# Fitting a helical minibinder to a Brevibacillus glutaredoxin domain

A site that mixes exposed hydrophobic side chains with charges and open loop backbone poses a chemical problem: a binder has to cover the greasy parts while replacing the water it strips from the polar ones. The target here, a glutaredoxin domain-containing protein from Brevibacillus, presented such a surface.

Target sequence: MAQTVIIYTQKTCGPCQEEKMWLSQQNVAFEDRDIRENDAYFQEAIGLGASMTPVTLIEKDSGDRIVIHGFDKEQLKKRWIFPDPTLFSYTST

Starting minibinder, 67 residues: SMLVRRVRRMIAPAVRARNGNMSFEERRELARAAAKEMGITSEKMIYEVAREALIRMMAGEPPDDDQ

Predicted complex (target, then binder):
């Protein structure tokens, strides 16, 4: 079952850059949609109820849509189904 | 950018008072009304100023800082 990860961002949005960096570190494929450069992406974000960026849309193969507002690692982990729970990190000092 | 900054400051209290419970259309109308109150008469310019103000607020940017 495939899922699609879309993130609505702006270049001036610090948390947006942090989320993209974190997703890349997790080897999560995502599509970056810049809402300032593209009015259609702005309209999409508004349709999702956005009042801030980033907004993450996860579309499941089933048609289910999950919308996460802001850079929220806990929601991203919880809603994005990893194949293996051990991917939730070791923390080692 | 001075126009956009003023629009943002004019509508922010109303958006905050609704505790974020304000649709995009409501926010757009506030921003358009603010632009009109500033004396902008061009419908195209009213739209552009309002859109930019809303987009910047979504990023959490402070009012434009002319440095």
């Amino acid at each position: 079952m495939a899922q699609t990860v879309i993130i609505y961002t702006q270049k001036t949005c610090g948390p947006c850059q942090e989320e993209k960096m974190w997703l890349s570190q997790q080897n999560v494929a995502f599509e970056d949609r810049d809402i300032r450069e593209n009015d259609a992406y702005f309209q999409e974000a508004i349709g999702l109820g956005a009042s801030m960026t980033p907004v993450t849309l996860i579309e499941k193969d089933s048609g289910d849509r999950i919308v996460i507002h802001g850079f929220d690692k806990e929601q991203l982990k919880k809603r994005w189904i990893f194949p293996d729970p051990t991917l939730f990190s070791y923390t080692s000092t | 950018s001075m126009l956009v900054r003023r629009v943002r400051r004019m509508i922010a209290p109303a958006v905050r008072a609704r505790n974020g419970n304000m649709s995009f259309e409501e926010r757009r109308e506030l921003a358009r009304a603010a632009a009109k109150e500033m004396g902008i008469t061009s419908e195209k310019m009213i739209y552009e100023v309002a859109r930019e103000a809303l987009i910047r607020m979504m990023a959490g940017e402070p009012p434009d800082d002319d440095q």

On the target, D39, F42, Q43 and I46 lay in a helical stretch, bordered by loops carrying Q10, T12, C13, I35 to N38, and A50 to T53. All structures and outcomes here came from computed models of the complex, and none was measured. Each step was made on the best design so far, called the reference, and compared with it. The first reference was the starting design, which could not be placed reliably on the target.

## Step 1. M58->T

M58->T, in the binder's third helix, was predicted to impair binding. Neither design had a dependable pose, so no contacts could explain the result. Threonine is shorter than methionine and less comfortable in a helix, and either property may have mattered.

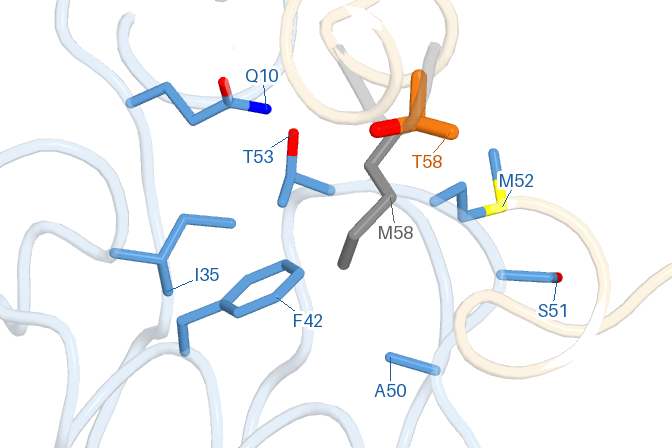
M58->T with target Q10, I35, F42 and A50 to T53; close-ups show the old side chain in gray, the new one in orange and target residues in blue. Each close-up shows one of several predicted models, with close polar atoms joined by dashes; the text counts only contacts that most of the models share.

## Step 2. L54->F

With L54->F, also in helix 3, the modelled interaction got stronger. The previously unplaced binder now settled with F54 against target F42 and I46. A broad aromatic ring probably covered this hydrophobic patch better than leucine could, and the variant became the reference.

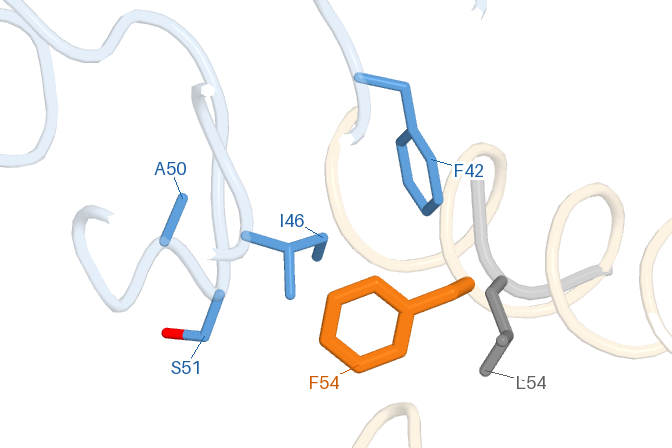
L54->F with target F42, I46, A50 and S51.

## Step 3. I55->N

The neighbouring substitution I55->N made the modelled interaction much weaker. Binder I55 had rested against target R36 and F42, with its backbone hydrogen-bonded to Q10, whereas the variant had no reliable placement. Asparagine's poor helix propensity, or an amide left without a partner, may have been responsible.

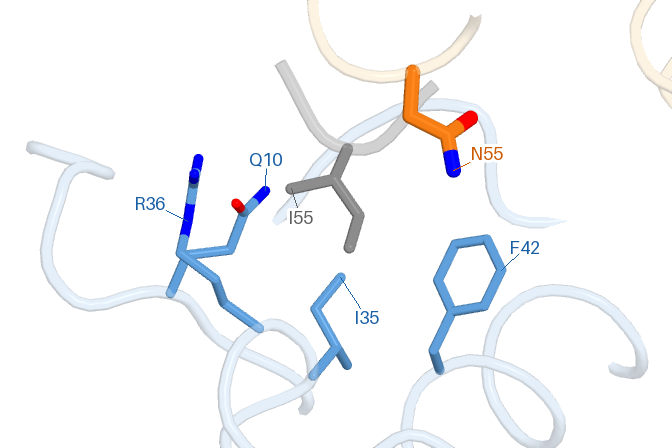
I55->N laid onto the reference pose, with target Q10, I35, R36 and F42.

## Step 4. I55->F

I55->F was predicted to impair binding. The new residue kept isoleucine's contacts and added packing against target Q10 and I35. However, binder R51 lost its hydrogen bonds to the backbone of target I35 and R36, and binder E61 lost its salt bridge to R36. The ring seemed to fit at the expense of nearby polar contacts.

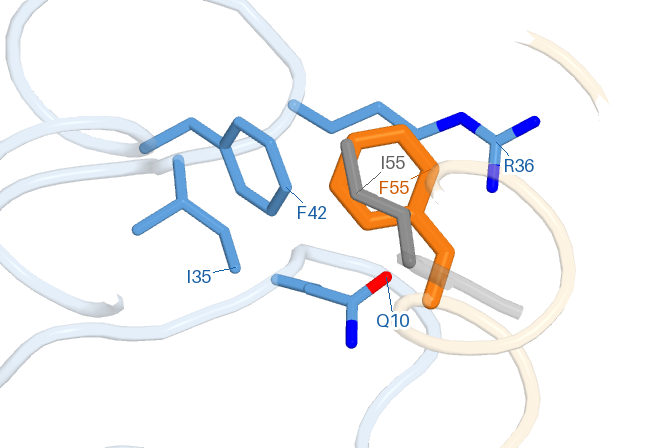
I55->F with target Q10, I35, R36 and F42.

## Step 5. Y47->F

Y47->F, in helix 3, weakened the modelled interaction sharply. The tyrosine had hydrogen-bonded to target D39 and Q43 while lying against D39 and F42, and the variant no longer docked convincingly. Since only the hydroxyl was removed, its hydrogen bonds probably helped fix the binder's position.

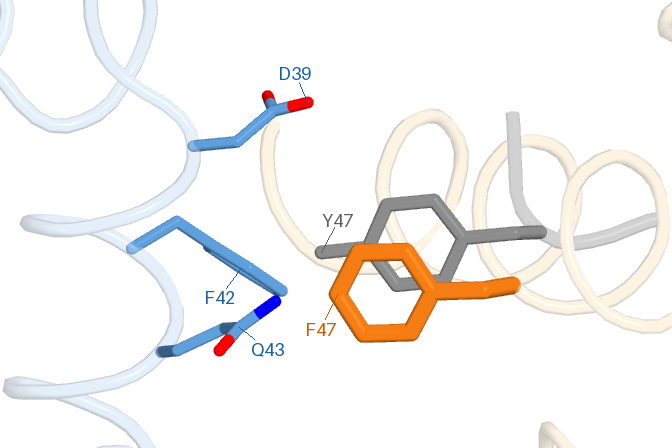
Y47->F with target D39, F42 and Q43.

## Step 6. Y47->I + R51->Y

Together, Y47->I + R51->Y were predicted to impair binding severely. In the reference, binder Y47 had bonded to target D39 and Q43. One turn along, R51 had formed a salt bridge with target D39, leaned on F42 and reached the backbone of I35 and R36. No trustworthy pose survived the replacement of this network, and the damage could not be divided between the substitutions.

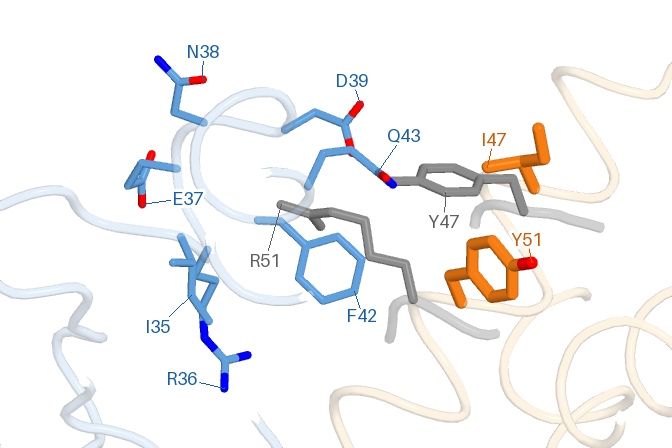
Y47->I + R51->Y laid onto the reference pose, with target I35 to D39, F42 and Q43.

## Step 7. R27->M

R27->M, in the binder's second helix, made the modelled interaction much stronger and was carried forward. Neither side chain touched the target consistently. The only new feature was binder R56 lying near target R36, a pairing of like charges, so the contacts did not explain the gain. Methionine may have helped the binder's own helices pack.

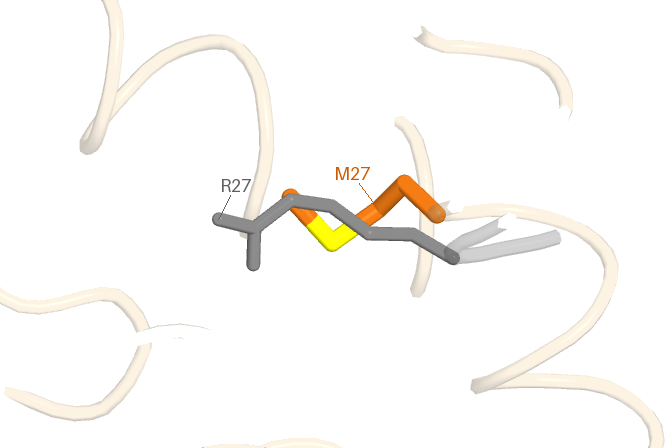
R27->M, with no target residue near enough to be drawn.

## Step 8. Y47->H

After Y47->H, the modelled interaction got weaker. Histidine still hydrogen-bonded to target D39 and Q43, but lacked tyrosine's packing against D39, and binder E52 lost its salt bridge to target R36. The shorter ring may have reached its partners only through a small shift of the helix.

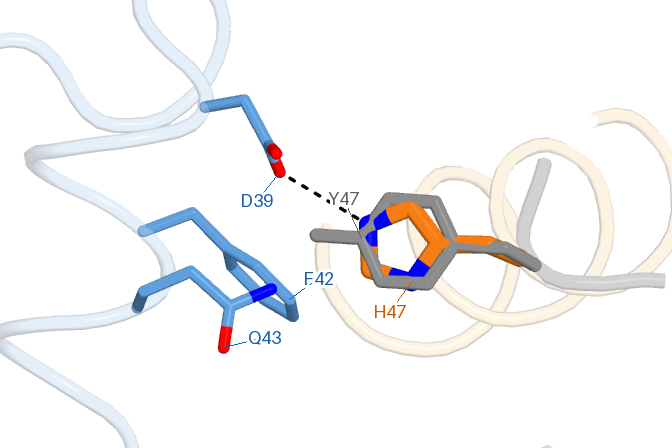
Y47->H with target D39, F42 and Q43.

## Step 9. F24->G + R51->N

F24->G + R51->N was predicted to impair binding greatly. Binder F24, in helix 2, had covered target F42 and I46, while R51 had tied target D39 to the adjoining loop. The variant could not be placed with confidence. Glycine removed a hydrophobic side chain and asparagine gave up reach and charge, so either could have contributed.

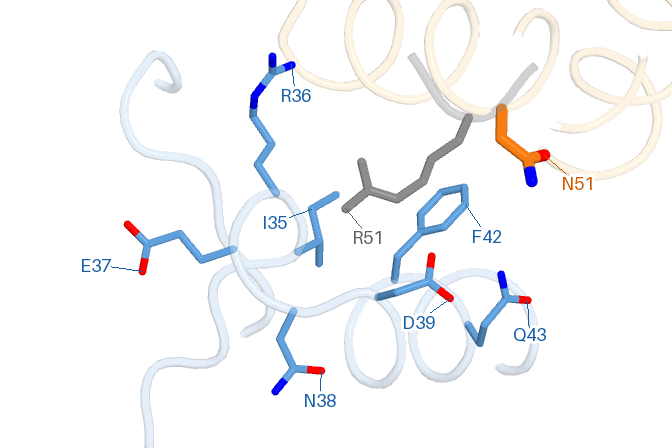
R51->N with target I35 to D39, F42 and Q43.

## Step 10. R51->K + A59->F

The modelled interaction became far weaker with R51->K + A59->F. Lysine kept the salt bridge to target D39 and the contact with F42, but not arginine's hydrogen bonds to the loop backbone. Further along helix 3, A59 had only grazed the target, whereas F59 pressed on its Q10.

Binder Y47 gained packing on target Q43, but the backbone hydrogen bond from I55 to target Q10 disappeared, as did the main-chain pairing of M58 with target T53. The ring may have propped the helix away, though its effect was not separated from lysine's.

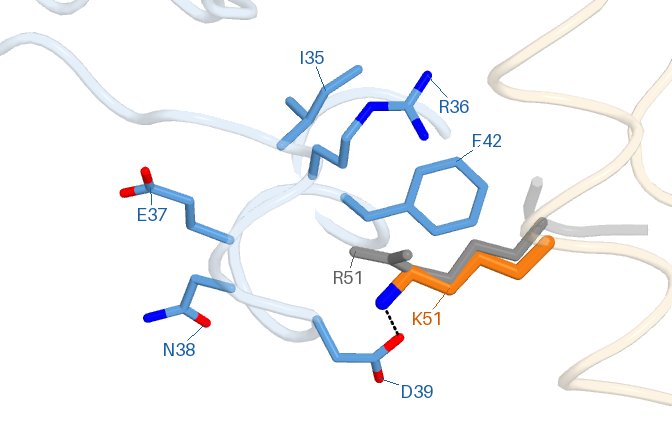
R51->K with target I35 to D39 and F42.

## Step 11. F54->I

F54->I weakened the modelled interaction. Phenylalanine had spanned target F42, I46 and S51, while isoleucine reached only F42. Like the earlier comparison with leucine, this suggested that the patch favored the breadth of a ring over hydrophobicity alone.

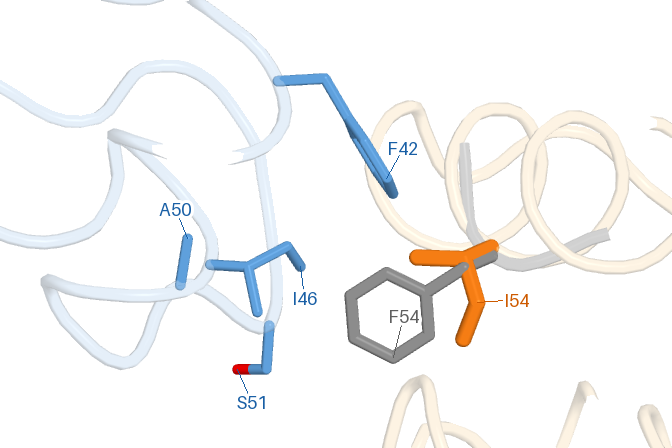
F54->I with target F42, I46, A50 and S51.

## Step 12. R51->I + F54->W

Predicted binding was heavily impaired by R51->I + F54->W, and no dependable pose remained. Isoleucine could not reproduce arginine's polar bonds to target I35, R36 and D39. Tryptophan may also have been too large for phenylalanine's place over target F42 and I46, but it was not tested alone.

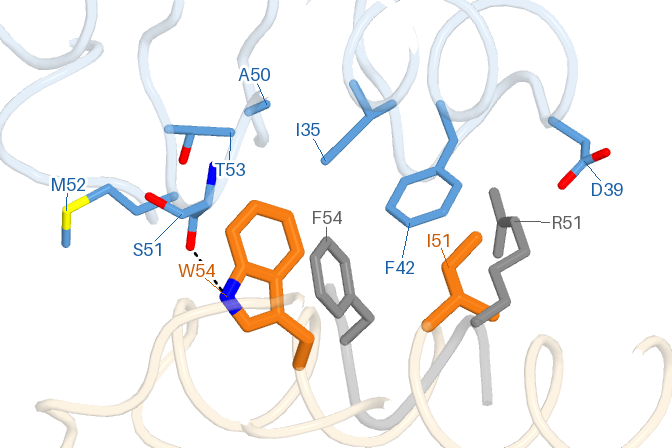
R51->I + F54->W with target I35, D39, F42 and A50 to T53.

## Step 13. R51->Y

On its own, R51->Y left the modelled interaction about the same, and the reference kept arginine. Tyrosine held on to target F42 but gave up the salt bridge and the bonds to the loop backbone. Meanwhile, binder M57 gained contact with target S51, and binder R56 no longer sat near the like charge of target R36.

These changes may have offset the losses, with the flat ring standing in for the flat guanidinium group. The result also cast suspicion on Y47->I in step 6, although that step used a different reference.

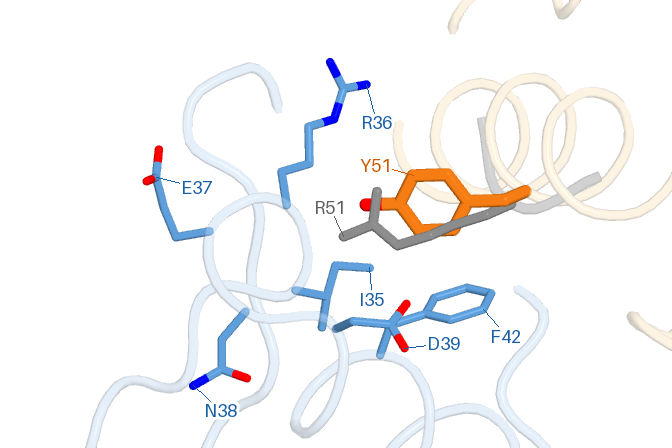
R51->Y with target I35 to D39 and F42.

## Step 14. I55->S + E61->Q

I55->S + E61->Q was predicted to improve binding, and the pair entered the reference. Serine kept the backbone hydrogen bond to target Q10 and the packing on R36, but lost F42. In the loop after helix 3, E61 had bonded to target T12 and R36, whereas Q61 merely brushed T12.

Elsewhere, binder M58 gained packing on target F42, and binder A59 on target C13. A smaller residue at 55 or a released loop may have let the helix sit closer, but neither substitution could be credited alone.

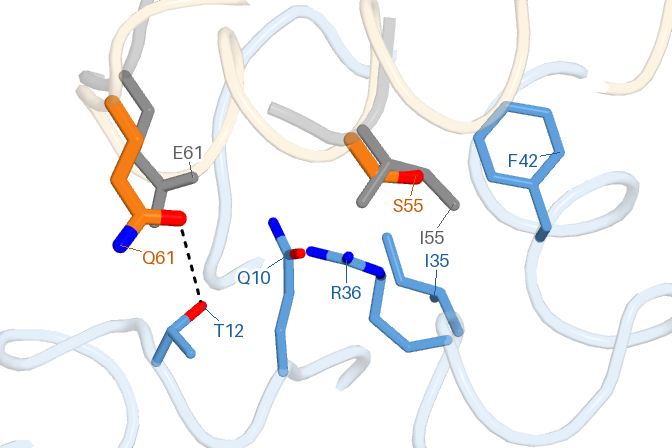
I55->S + E61->Q with target Q10, T12, I35, R36 and F42.

## Step 15. R51->N

R51->N alone made the modelled interaction much weaker. Arginine had engaged target I35, R36, D39 and F42, and with asparagine the binder's placement became uncertain. Because uncharged tyrosine had been tolerated, lost reach and surface seemed a better explanation than lost charge alone.

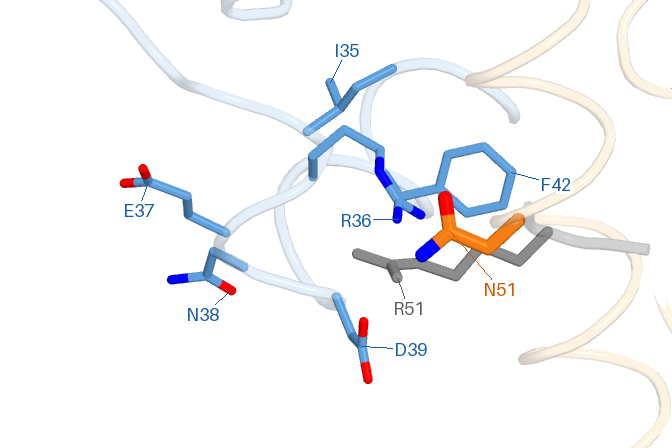
R51->N with target I35 to D39 and F42.

## Step 16. F24->Y + R51->N

F24->Y + R51->N was predicted to impair binding. Binder Y24 covered target F42 and I46 as phenylalanine had, while N51 retained only the F42 contact from arginine's network. The setback was smaller than with R51->N alone, so tyrosine apparently compensated in part, though its contacts did not show how.

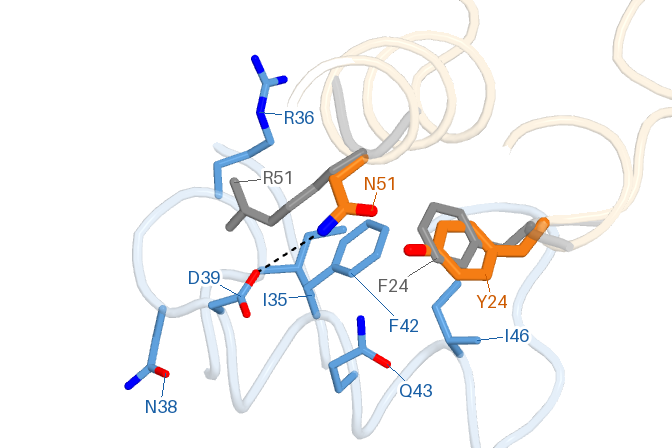
F24->Y + R51->N with target I35, R36, N38, D39, F42, Q43 and I46.

## Step 17. Y47->A + F54->Y

With Y47->A + F54->Y, the modelled interaction got weaker. Alanine gave up tyrosine's hold on target D39 and Q43. Binder Y54 stayed on target F42 and I46 and added a hydrogen bond to the backbone of A50. However, binder M58 lost a backbone hydrogen bond to target T53, and A59 came off target C13. The losses probably outweighed the new bond, leaving the value of Y54 itself unresolved.

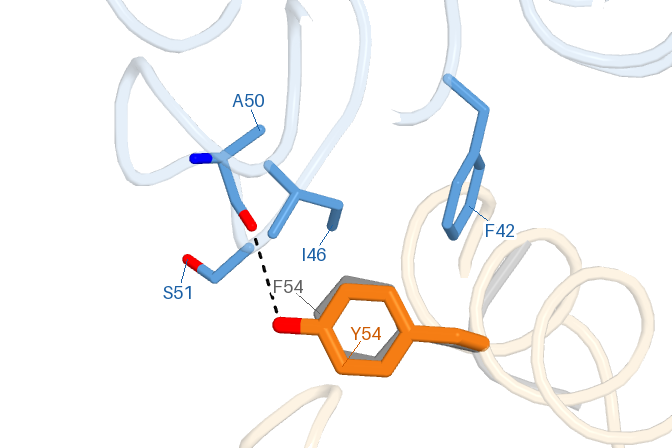
F54->Y with target F42, I46, A50 and S51.

## Step 18. Y47->R + A59->S

Y47->R + A59->S impaired predicted binding. Arginine formed a salt bridge with target D39 in place of tyrosine's packing there and its hydrogen bonds to D39 and Q43. Serine kept alanine's contact with target C13 but lost Q10, while binder Q61 gained a hydrogen bond to target R36. The new polar contacts apparently did not repay the losses, and either substitution could have been responsible.

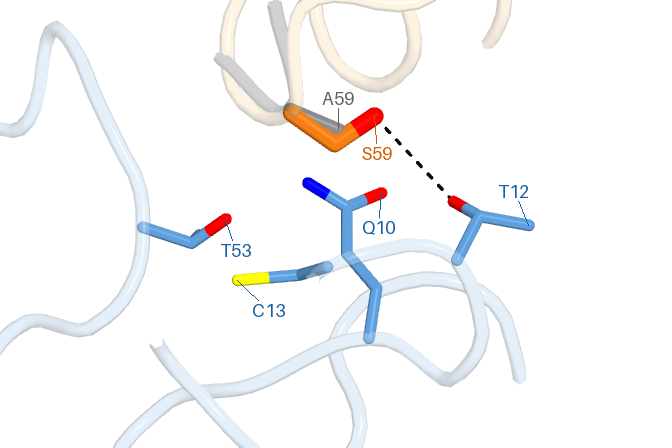
A59->S with target Q10, T12, C13 and T53.

## The resulting design and what the target favored

The best design came from step 14 and carried R27->M + L54->F + I55->S + E61->Q. Its interface was confidently predicted, and its modelled interaction was far stronger than that of the start.

Final sequence: SMLVRRVRRMIAPAVRARNGNMSFEEMRELARAAAKEMGITSEKMIYEVAREAFSRMMAGQPPDDDQ

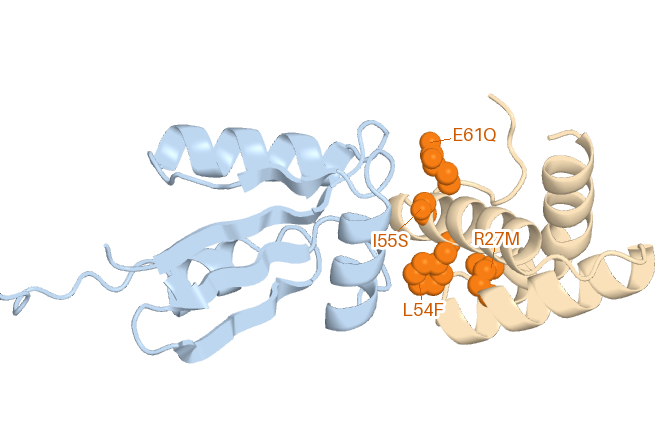
The whole final complex, with the target in pale blue, the binder in pale orange and side chains that differ from the start as orange spheres.

The predictions favored hydrophobic cover over target F42 and I46, supplied by aromatic rings at binder positions 24 and 54. Beside them, the long, flexible M58 lay against target I35, F42 and the A50 to T53 loop, and paired its backbone with T53. At the polar edge, binder position 47 did best with tyrosine, which combined packing with hydrogen bonds to target D39 and Q43. Position 51 favored a large side chain with a flat end: arginine engaged target D39 and the loop backbone, although tyrosine did about as well when tested alone.

Small residues at binder positions 55 and 59 suited the surface around target Q10 and C13, with the caveat that S55 arrived together with Q61. Binder E52 supplied a countercharge for target R36, and methionine at 27 was strongly favored without any steady target contact. The predictions argued against asparagine at 51 or 55, a bulky ring at 55, leucine or isoleucine at 54, threonine at 58, and removing the hydroxyl of Y47.